# Antibody Fv variants against a YCII-related domain-containing protein

The target is a YCII-related domain-containing protein from Actinomycetes: MPFFAVHYTYSEATVPGRDTHRPRHRAWLADQLTAGALVTSGPYTDGSGALLLFRAESAEELRALLADDPFAREQLIDAVRIDEWLPVLGAFTD

The starting Fv, numbered sequentially along its heavy (H:) and light (L:) chains, is: VH: QVQLVQSGAEVKKPGASVKVSCKAFGYTSSFYVTHWVRQAPGQGLEWVGWITSGDGRTRYAQKFQGRVTMTRDTSISTAYMELSRLRSDDTAVYYCARTYYRGGEYHMSWGQGTMVTVSS VL: DIQMTQSPSSVSASVGDRVTIACQASQYIDEILNWYQQRPGKAPQLLIYAASVLKSGVPSRFSGSGSGTDFTLTINSLQPEDFATYYCQQWFSLAVTFGGGTKLEIK

Predicted starting complex, target first:
Amino acid sequence: MPFFAVHYTYSEATVPGRDTHRPRHRAWLADQLTAGALVTSGPYTDGSGALLLFRAESAEELRALLADDPFAREQLIDAVRIDEWLPVLGAFTD
Amino acid sequence: QVQLVQSGAEVKKPGASVKVSCKAFGYTSSFYVTHWVRQAPGQGLEWVGWITSGDGRTRYAQKFQGRVTMTRDTSISTAYMELSRLRSDDTAVYYCARTYYRGGEYHMSWGQGTMVTVSS
Amino acid sequence: DIQMTQSPSSVSASVGDRVTIACQASQYIDEILNWYQQRPGKAPQLLIYAASVLKSGVPSRFSGSGSGTDFTLTINSLQPEDFATYYCQQWFSLAVTFGGGTKLEIK
Repeated sequence: MPFFAVHYTYSEATVPGRDTHRPRHRAWLADQLTAGALVTSGPYTDGSGALLLFRAESAEELRALLADDPFAREQLIDAVRIDEWLPVLGAFTD
Repeated sequence: QVQLVQSGAEVKKPGASVKVSCKAFGYTSSFYVTHWVRQAPGQGLEWVGWITSGDGRTRYAQKFQGRVTMTRDTSISTAYMELSRLRSDDTAVYYCARTYYRGGEYHMSWGQGTMVTVSS
Repeated sequence: DIQMTQSPSSVSASVGDRVTIACQASQYIDEILNWYQQRPGKAPQLLIYAASVLKSGVPSRFSGSGSGTDFTLTINSLQPEDFATYYCQQWFSLAVTFGGGTKLEIK
């Protein structure tokens, strides 16, 4: 099953909304992690966005999953980039 | 909405095994978790374990480790829980529950429960 | 495993009362906590997820709060249909655990 690097871009304008909806967002992330779709996630330390590493059968399936992110539903993400990713060295190479 | 229908009540002798089924109807995704939760008469809820739909990963509560096996057949949208070496204190209603996201909201559907009675 | 301690184990209250039920985790669980209502003879139903998010269709007299280890469920203006047992449940760890339950009896 392929890996995908998902890049969220945030702006300062969405900080209040993201603060308000962060509990729902974290619950969604925890559910995706347990179900096996999410591998790991975290915000960039400068606050400019987040990295989410997913597994999915396709980019189409992944877009459907991401549409349920509370941050996406509340229009709190300025941009989403999805790159199919191949682990070559280190973790997940087996 | 997702509906869960479980197999019927079972009466077993100590030392036997039981396999409970949980069939889902309605919309589902590739990434959902089926939980099994039991409740002995007059007692609280006790988590038994979960199984993922996609890759079939499982986690079991420590007290059931070695006695429980959870499986699924995605072609018929059905999850199974098998409990072996049954004892009288395994007498309980066994529920399945499915968690999923739809429309940005967390949902949980429960089966009707399956009474398992273990008696000599 | 993360232990969930729920208090009180039972409470009697009158219609219109405010009831508060506490749930304490043995270790940090962020806000990854659910509240359930179970009526006699019925399967449990999800009331609140992520500690404070009300499920659609749940009356607004229900509210949840807390983070970390200490959580509460509050019912404002208790109604006769609220007679049930209430459970908290963490799913922060992969090994899910429930609280012991609180039986709410209406006087």

Every structure and every change in binding described here comes from prediction, not measurement.

1. What happens on mutating H:Gly104 to His in CDR-H3, where the glycine backbone hydrogen-bonds to target Asp68 (target residues carry no prefix)? The mutation is predicted to be deleterious, so the starting design remains the running best. The mutant cannot be placed reliably on the target, perhaps because the loop has no room for a ring here.

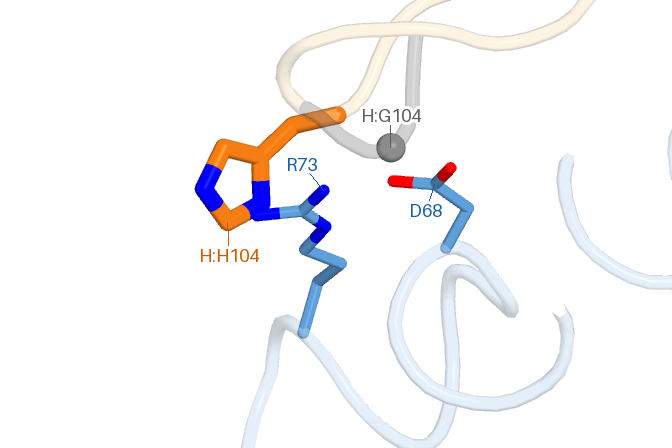
H:Gly104 to His near Asp68 and Arg73, with the old residue in gray, the new one in orange and target residues in blue. Here and below, any dashes link polar atoms that lie close in one sampled model; the discussion ignores those that don't recur across predictions.

2. How does H:Gly104 to Gln fare, putting a flexible polar side chain at the same backbone contact with Asp68? It too is predicted to be deleterious. No dependable pose emerges, but a second loss suggests that the loop needs glycine's small size or backbone freedom.

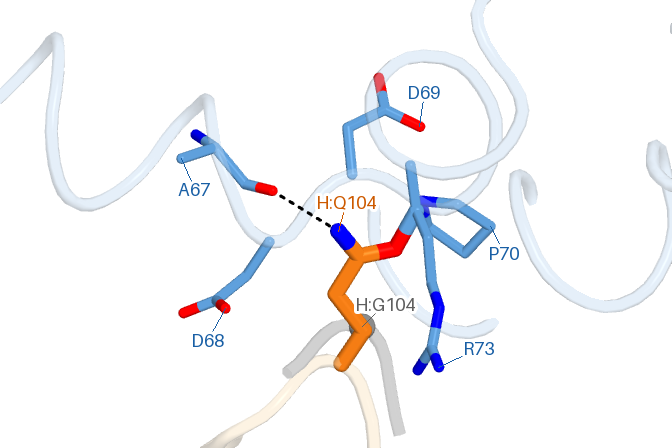
H:Gly104 to Gln, with target Asp68, Pro70 and Arg73.

3. In CDR-H2, what follows from changing H:Thr52 to Tyr, given that the threonine rests against Ala35? The predicted effect is deleterious. The mutant's contacts are uncertain; a large aromatic ring may not fit where a short side chain meets the target helix.

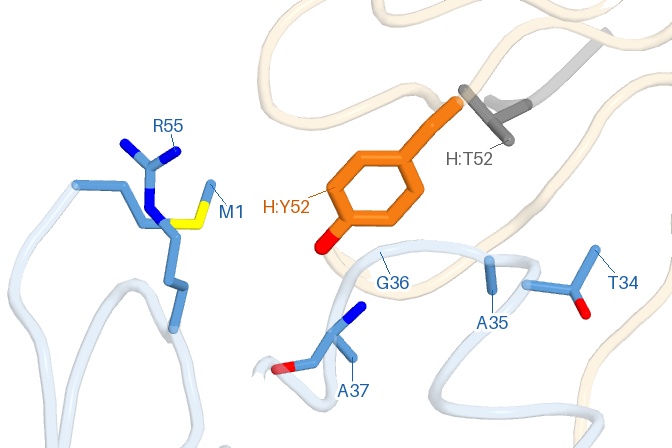
H:Thr52 to Tyr, with target Thr34, Ala35 and Gly36.

4. H:Val33 in CDR-H1 lies against Thr34 and Ala35, so what does H:Val33 to Met do? This mutation is predicted to be deleterious, and the starting design stays the running best. The model settles on no trustworthy pose. Methionine is also hydrophobic, so valine's compact shape is probably what matters.

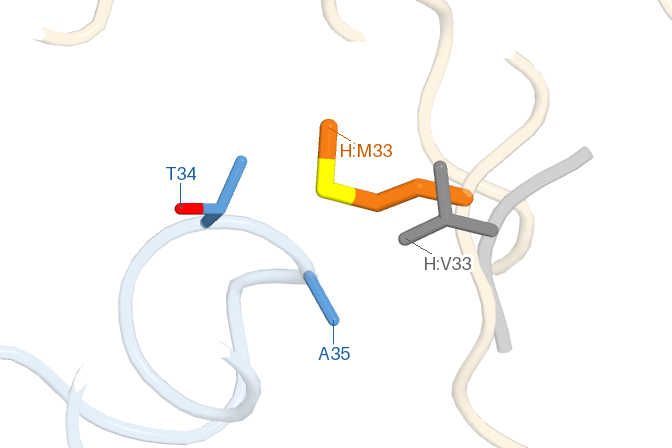
H:Val33 to Met, with target Thr34 and Ala35.

5. Does moving a methyl branch matter, as in L:Ile32 to Leu, where the CDR-L1 isoleucine touches Arg26? The change is predicted to be beneficial, and this mutant becomes the running best. The leucine sits against Ala27 and Ala30 instead, while H:Phe31 gains a contact with Ala35. Branching farther from the backbone may suit the flat helix surface formed by Ala27 and Ala30.

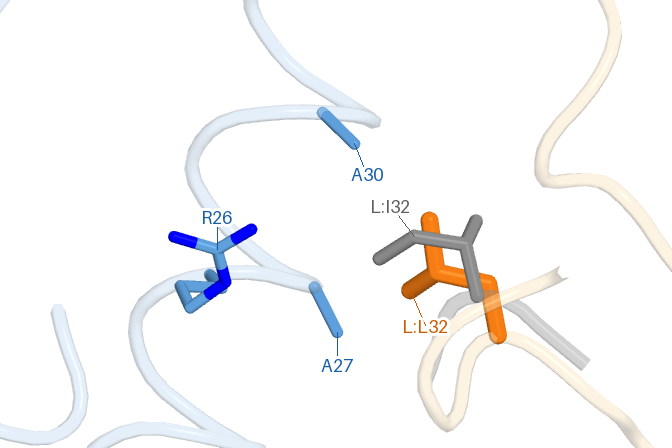
L:Ile32 to Leu, with target Arg26, Ala27 and Ala30.

6. In the running best, H:Phe31 of CDR-H1 contacts Met1, Ala35, Gly36, Ala37, Ala56, Glu61 and Leu65, and L:Asp30 of CDR-L1 forms a salt bridge with Arg26. What comes of pairing H:Phe31 to Leu with L:Asp30 to Thr? Together they are predicted to be deleterious. The leucine only grazes Gln32, Ala35, Ala37 and Leu65, and the threonine hardly reaches Arg26. H:Ser30 also loses its hydrogen bond to Glu61. In return, L:Glu31 pairs with Arg26, L:Tyr49 meets Ala27 and H:Arg57 bonds to the Ala35 backbone. These gains apparently fall short, though neither mutation can be blamed alone.

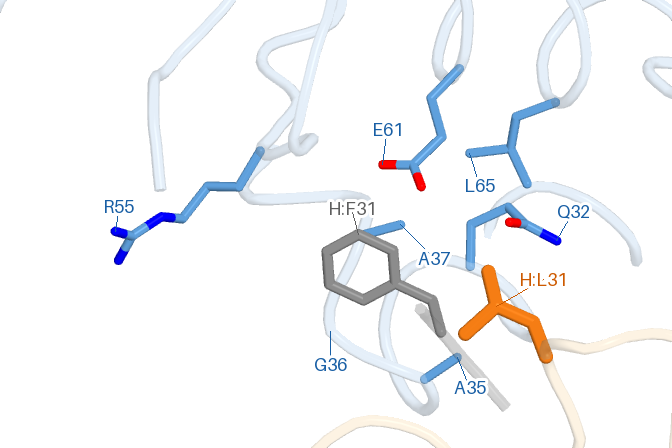
H:Phe31 to Leu, with target Gln32, Ala35, Ala37 and Leu65.

7. In CDR-H3, H:Tyr101 lies against Trp28 and Asp31 and hydrogen-bonds to the Trp28 backbone, while H:Arg102 just brushes Asp68. How do H:Tyr101 to Arg and H:Arg102 to Asp perform together? The pair is predicted to be deleterious. The new arginine touches Trp28 and forms a salt bridge with Asp31, but the backbone bond is gone, and the new aspartate makes no lasting target contact. Although L:Ala50 gains Pro23, H:Ser30 loses Glu61 and H:Phe31 loses Gly36 and Ala37, so a loosened CDR-H1 may contribute.

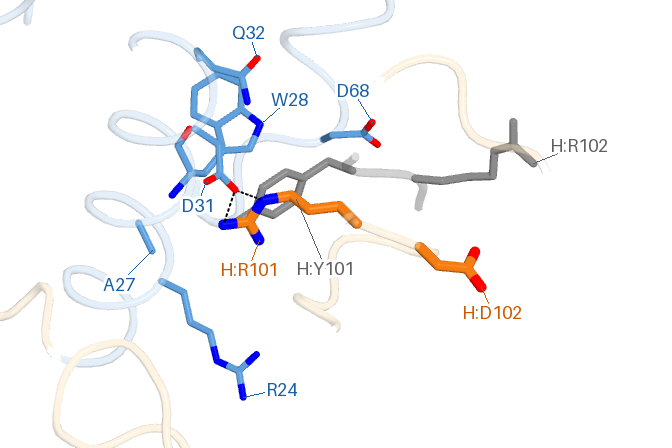
H:Tyr101 to Arg and H:Arg102 to Asp, with target Trp28, Asp31 and Asp68.

8. What about H:Tyr101 to Arg alone, replacing the ring that meets Trp28 and Asp31? It is predicted to be strongly deleterious, and no reliable pose is found. The aromatic ring seems important. Aspartate at H:102 appears to have softened the loss in the double mutant, possibly by avoiding two adjacent positive charges.

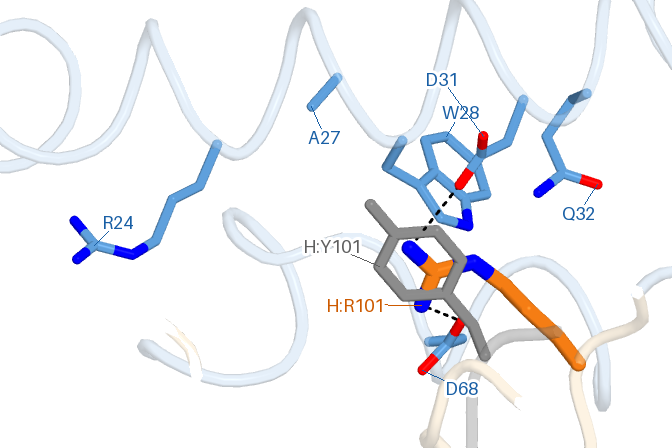
H:Tyr101 to Arg, with target Trp28, Asp31 and Asp68.

9. How does a hydrophobic mutation, H:Gly104 to Leu, behave where the backbone bonds to Asp68? The prediction is strongly deleterious, with no credible placement on the target. Three chemically different replacements all do worse than glycine, which points to a need for space or a particular backbone conformation.

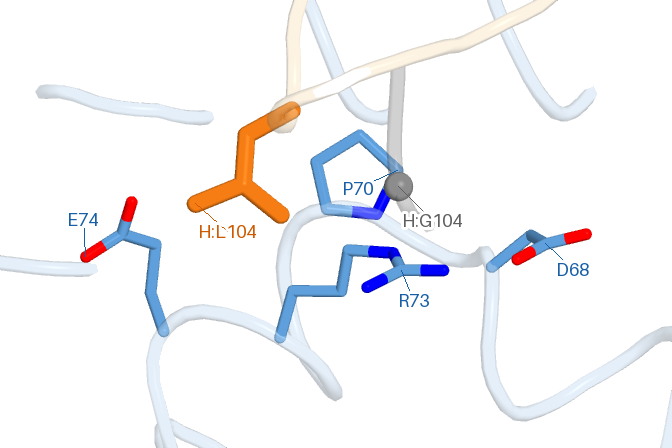
H:Gly104 to Leu, with target Asp68, Pro70 and Arg73.

10. H:Gly54 in CDR-H2 has no consistent contact with the target, so what is the effect of H:Gly54 to Val? It is predicted to be strongly beneficial and joins L:Leu32 in the running best. The valine reaches Met1 in a target loop, probably burying hydrophobic surface that glycine leaves uncovered.

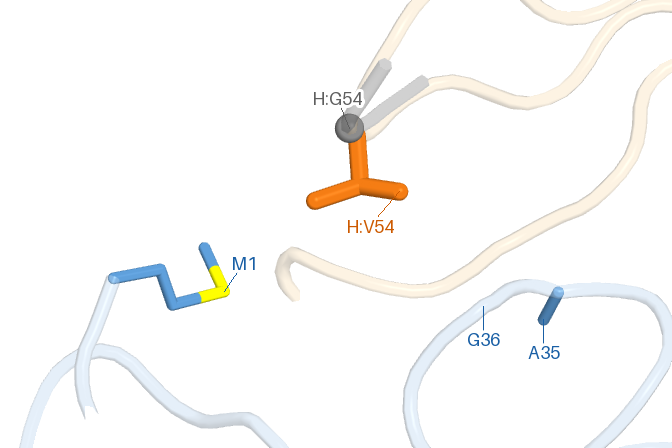
H:Gly54 to Val, with target Met1, Ala35 and Gly36.

11. H:Tyr106 in CDR-H3 only skims Asp31, as L:Leu94 in CDR-L3 does Thr34. What results from H:Tyr106 to Leu plus L:Leu94 to Trp? The combination is predicted to be deleterious. H:Leu106 still scarcely meets Asp31, the tryptophan finds no stable partner on the target, and H:Tyr101 loses its bond to the Trp28 backbone. The cost may be indirect and cannot be assigned to either mutation.

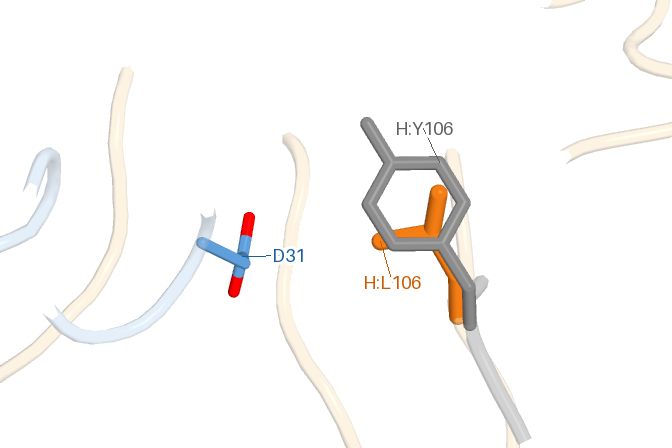
H:Tyr106 to Leu, with target Asp31.

12. What if H:Tyr106 to Lys puts a positive charge at that glancing contact with Asp31? The mutation is predicted to be neutral and is not carried forward. The lysine forms a salt bridge with Asp31, H:Tyr101 hydrogen-bonds to the same residue, the H:Gly104 backbone bonds to Arg24, and L:Ala50 touches Pro23. These added contacts do not explain the flat result; the cost of stripping water from polar groups may offset them.

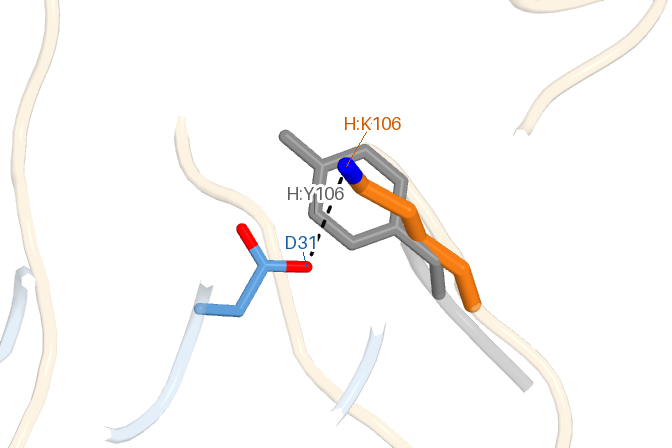
H:Tyr106 to Lys, with target Asp31.

13. How does the design respond to H:Phe31 to Ser, where the ring contacts Met1, Ala35, Gly36, Ala37, Ala56, Glu61 and Leu65? A strongly deleterious effect is predicted. The mutant has no well-defined pose, and a small polar side chain presumably cannot cover this broad, mostly nonpolar patch.

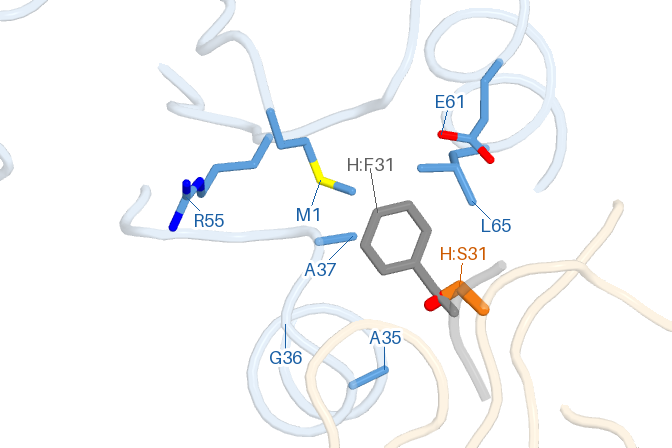
H:Phe31 to Ser laid onto the earlier design's pose, with target Met1, Ala37, Glu61 and Leu65.

14. In CDR-L3, L:Trp91 spans Ala27, Ala30 and Asp31. What does exchanging aromatics, L:Trp91 to Phe, bring? The exchange is predicted to be deleterious. Phenylalanine keeps both alanines but loses Asp31, and L:Leu32 loses Ala30. The larger indole likely covers more of the helix and may support the leucine.

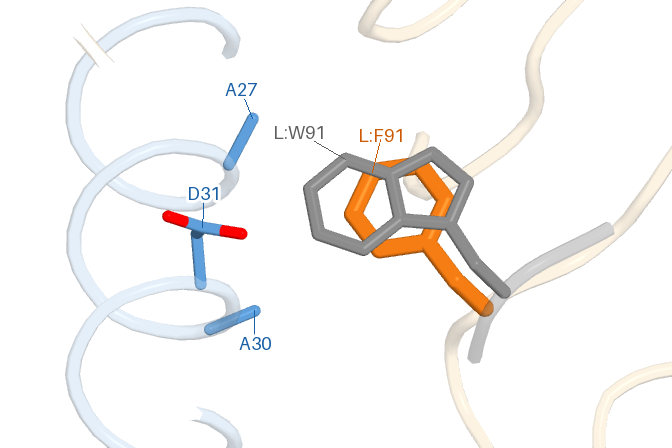
L:Trp91 to Phe, with target Ala27, Ala30 and Asp31.

15. H:Ser30 in CDR-H1 hydrogen-bonds to Glu61, and L:Val53 in CDR-L2 leans on Arg24. How does a mutant with H:Ser30 to Thr and L:Val53 to Gln compare? The pair is predicted to be beneficial, giving a new running best. Threonine keeps the Glu61 bond, and glutamine adds a hydrogen bond to Arg24 while still lying against it, though H:Phe31 no longer touches Glu61. The added bond is a plausible cause, but neither mutation is tested alone.

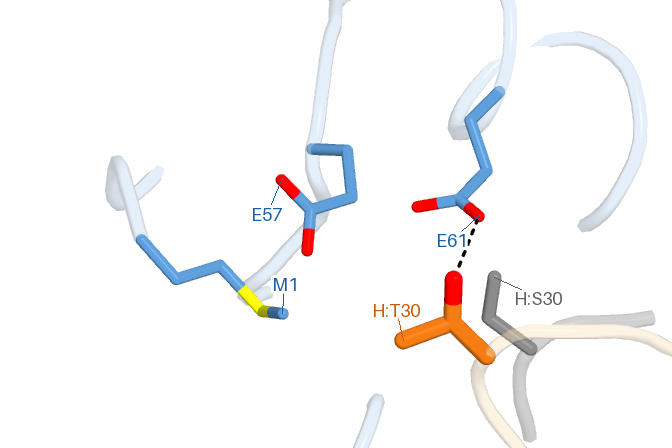
H:Ser30 to Thr, with target Met1, Glu57 and Glu61.

The best design overall combines L:Ile32 to Leu, H:Gly54 to Val, H:Ser30 to Thr and L:Val53 to Gln. Its interface is modelled with confidence, and it is predicted to bind far better than the start.

Its sequence is: VH: QVQLVQSGAEVKKPGASVKVSCKAFGYTSTFYVTHWVRQAPGQGLEWVGWITSVDGRTRYAQKFQGRVTMTRDTSISTAYMELSRLRSDDTAVYYCARTYYRGGEYHMSWGQGTMVTVSS VL: DIQMTQSPSSVSASVGDRVTIACQASQYIDELLNWYQQRPGKAPQLLIYAASQLKSGVPSRFSGSGSGTDFTLTINSLQPEDFATYYCQQWFSLAVTFGGGTKLEIK

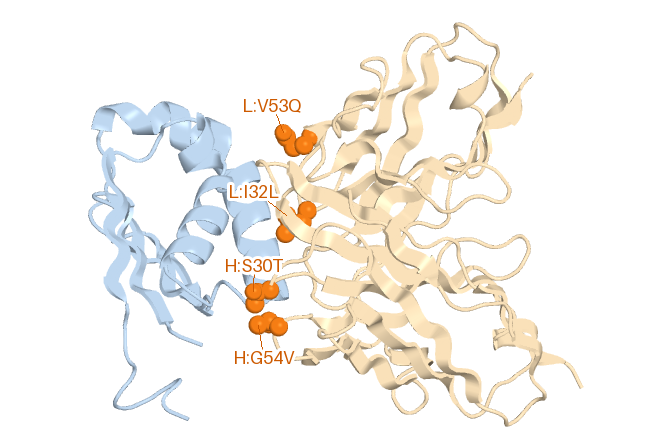
The final complex, with the target in pale blue, the binder in pale orange and side chains that differ from the start as orange spheres.

Against this target, the predictions favor an interface built around three aromatics: H:Phe31 on the patch that includes Met1, Ala37 and Leu65, H:Tyr101 on Trp28 and Asp31, and L:Trp91 across Ala27, Ala30 and Asp31. Around them, they favor hydrophobic H:Val54 on Met1 and L:Leu32 on Ala27, with compact H:Val33 and H:Thr52 against Ala35. Polar partners meet the target's charges: H:Thr30 at Glu61, L:Gln53 at Arg24, L:Asp30 at Arg26, and the backbones of H:Gly103 and H:Gly104 at Asp68.

The predictions argue against giving H:Gly104 a side chain, enlarging H:Val33 or H:Thr52, or trading the three aromatics for smaller or charged residues. A new salt bridge to Asp31 does not in itself ensure better predicted binding.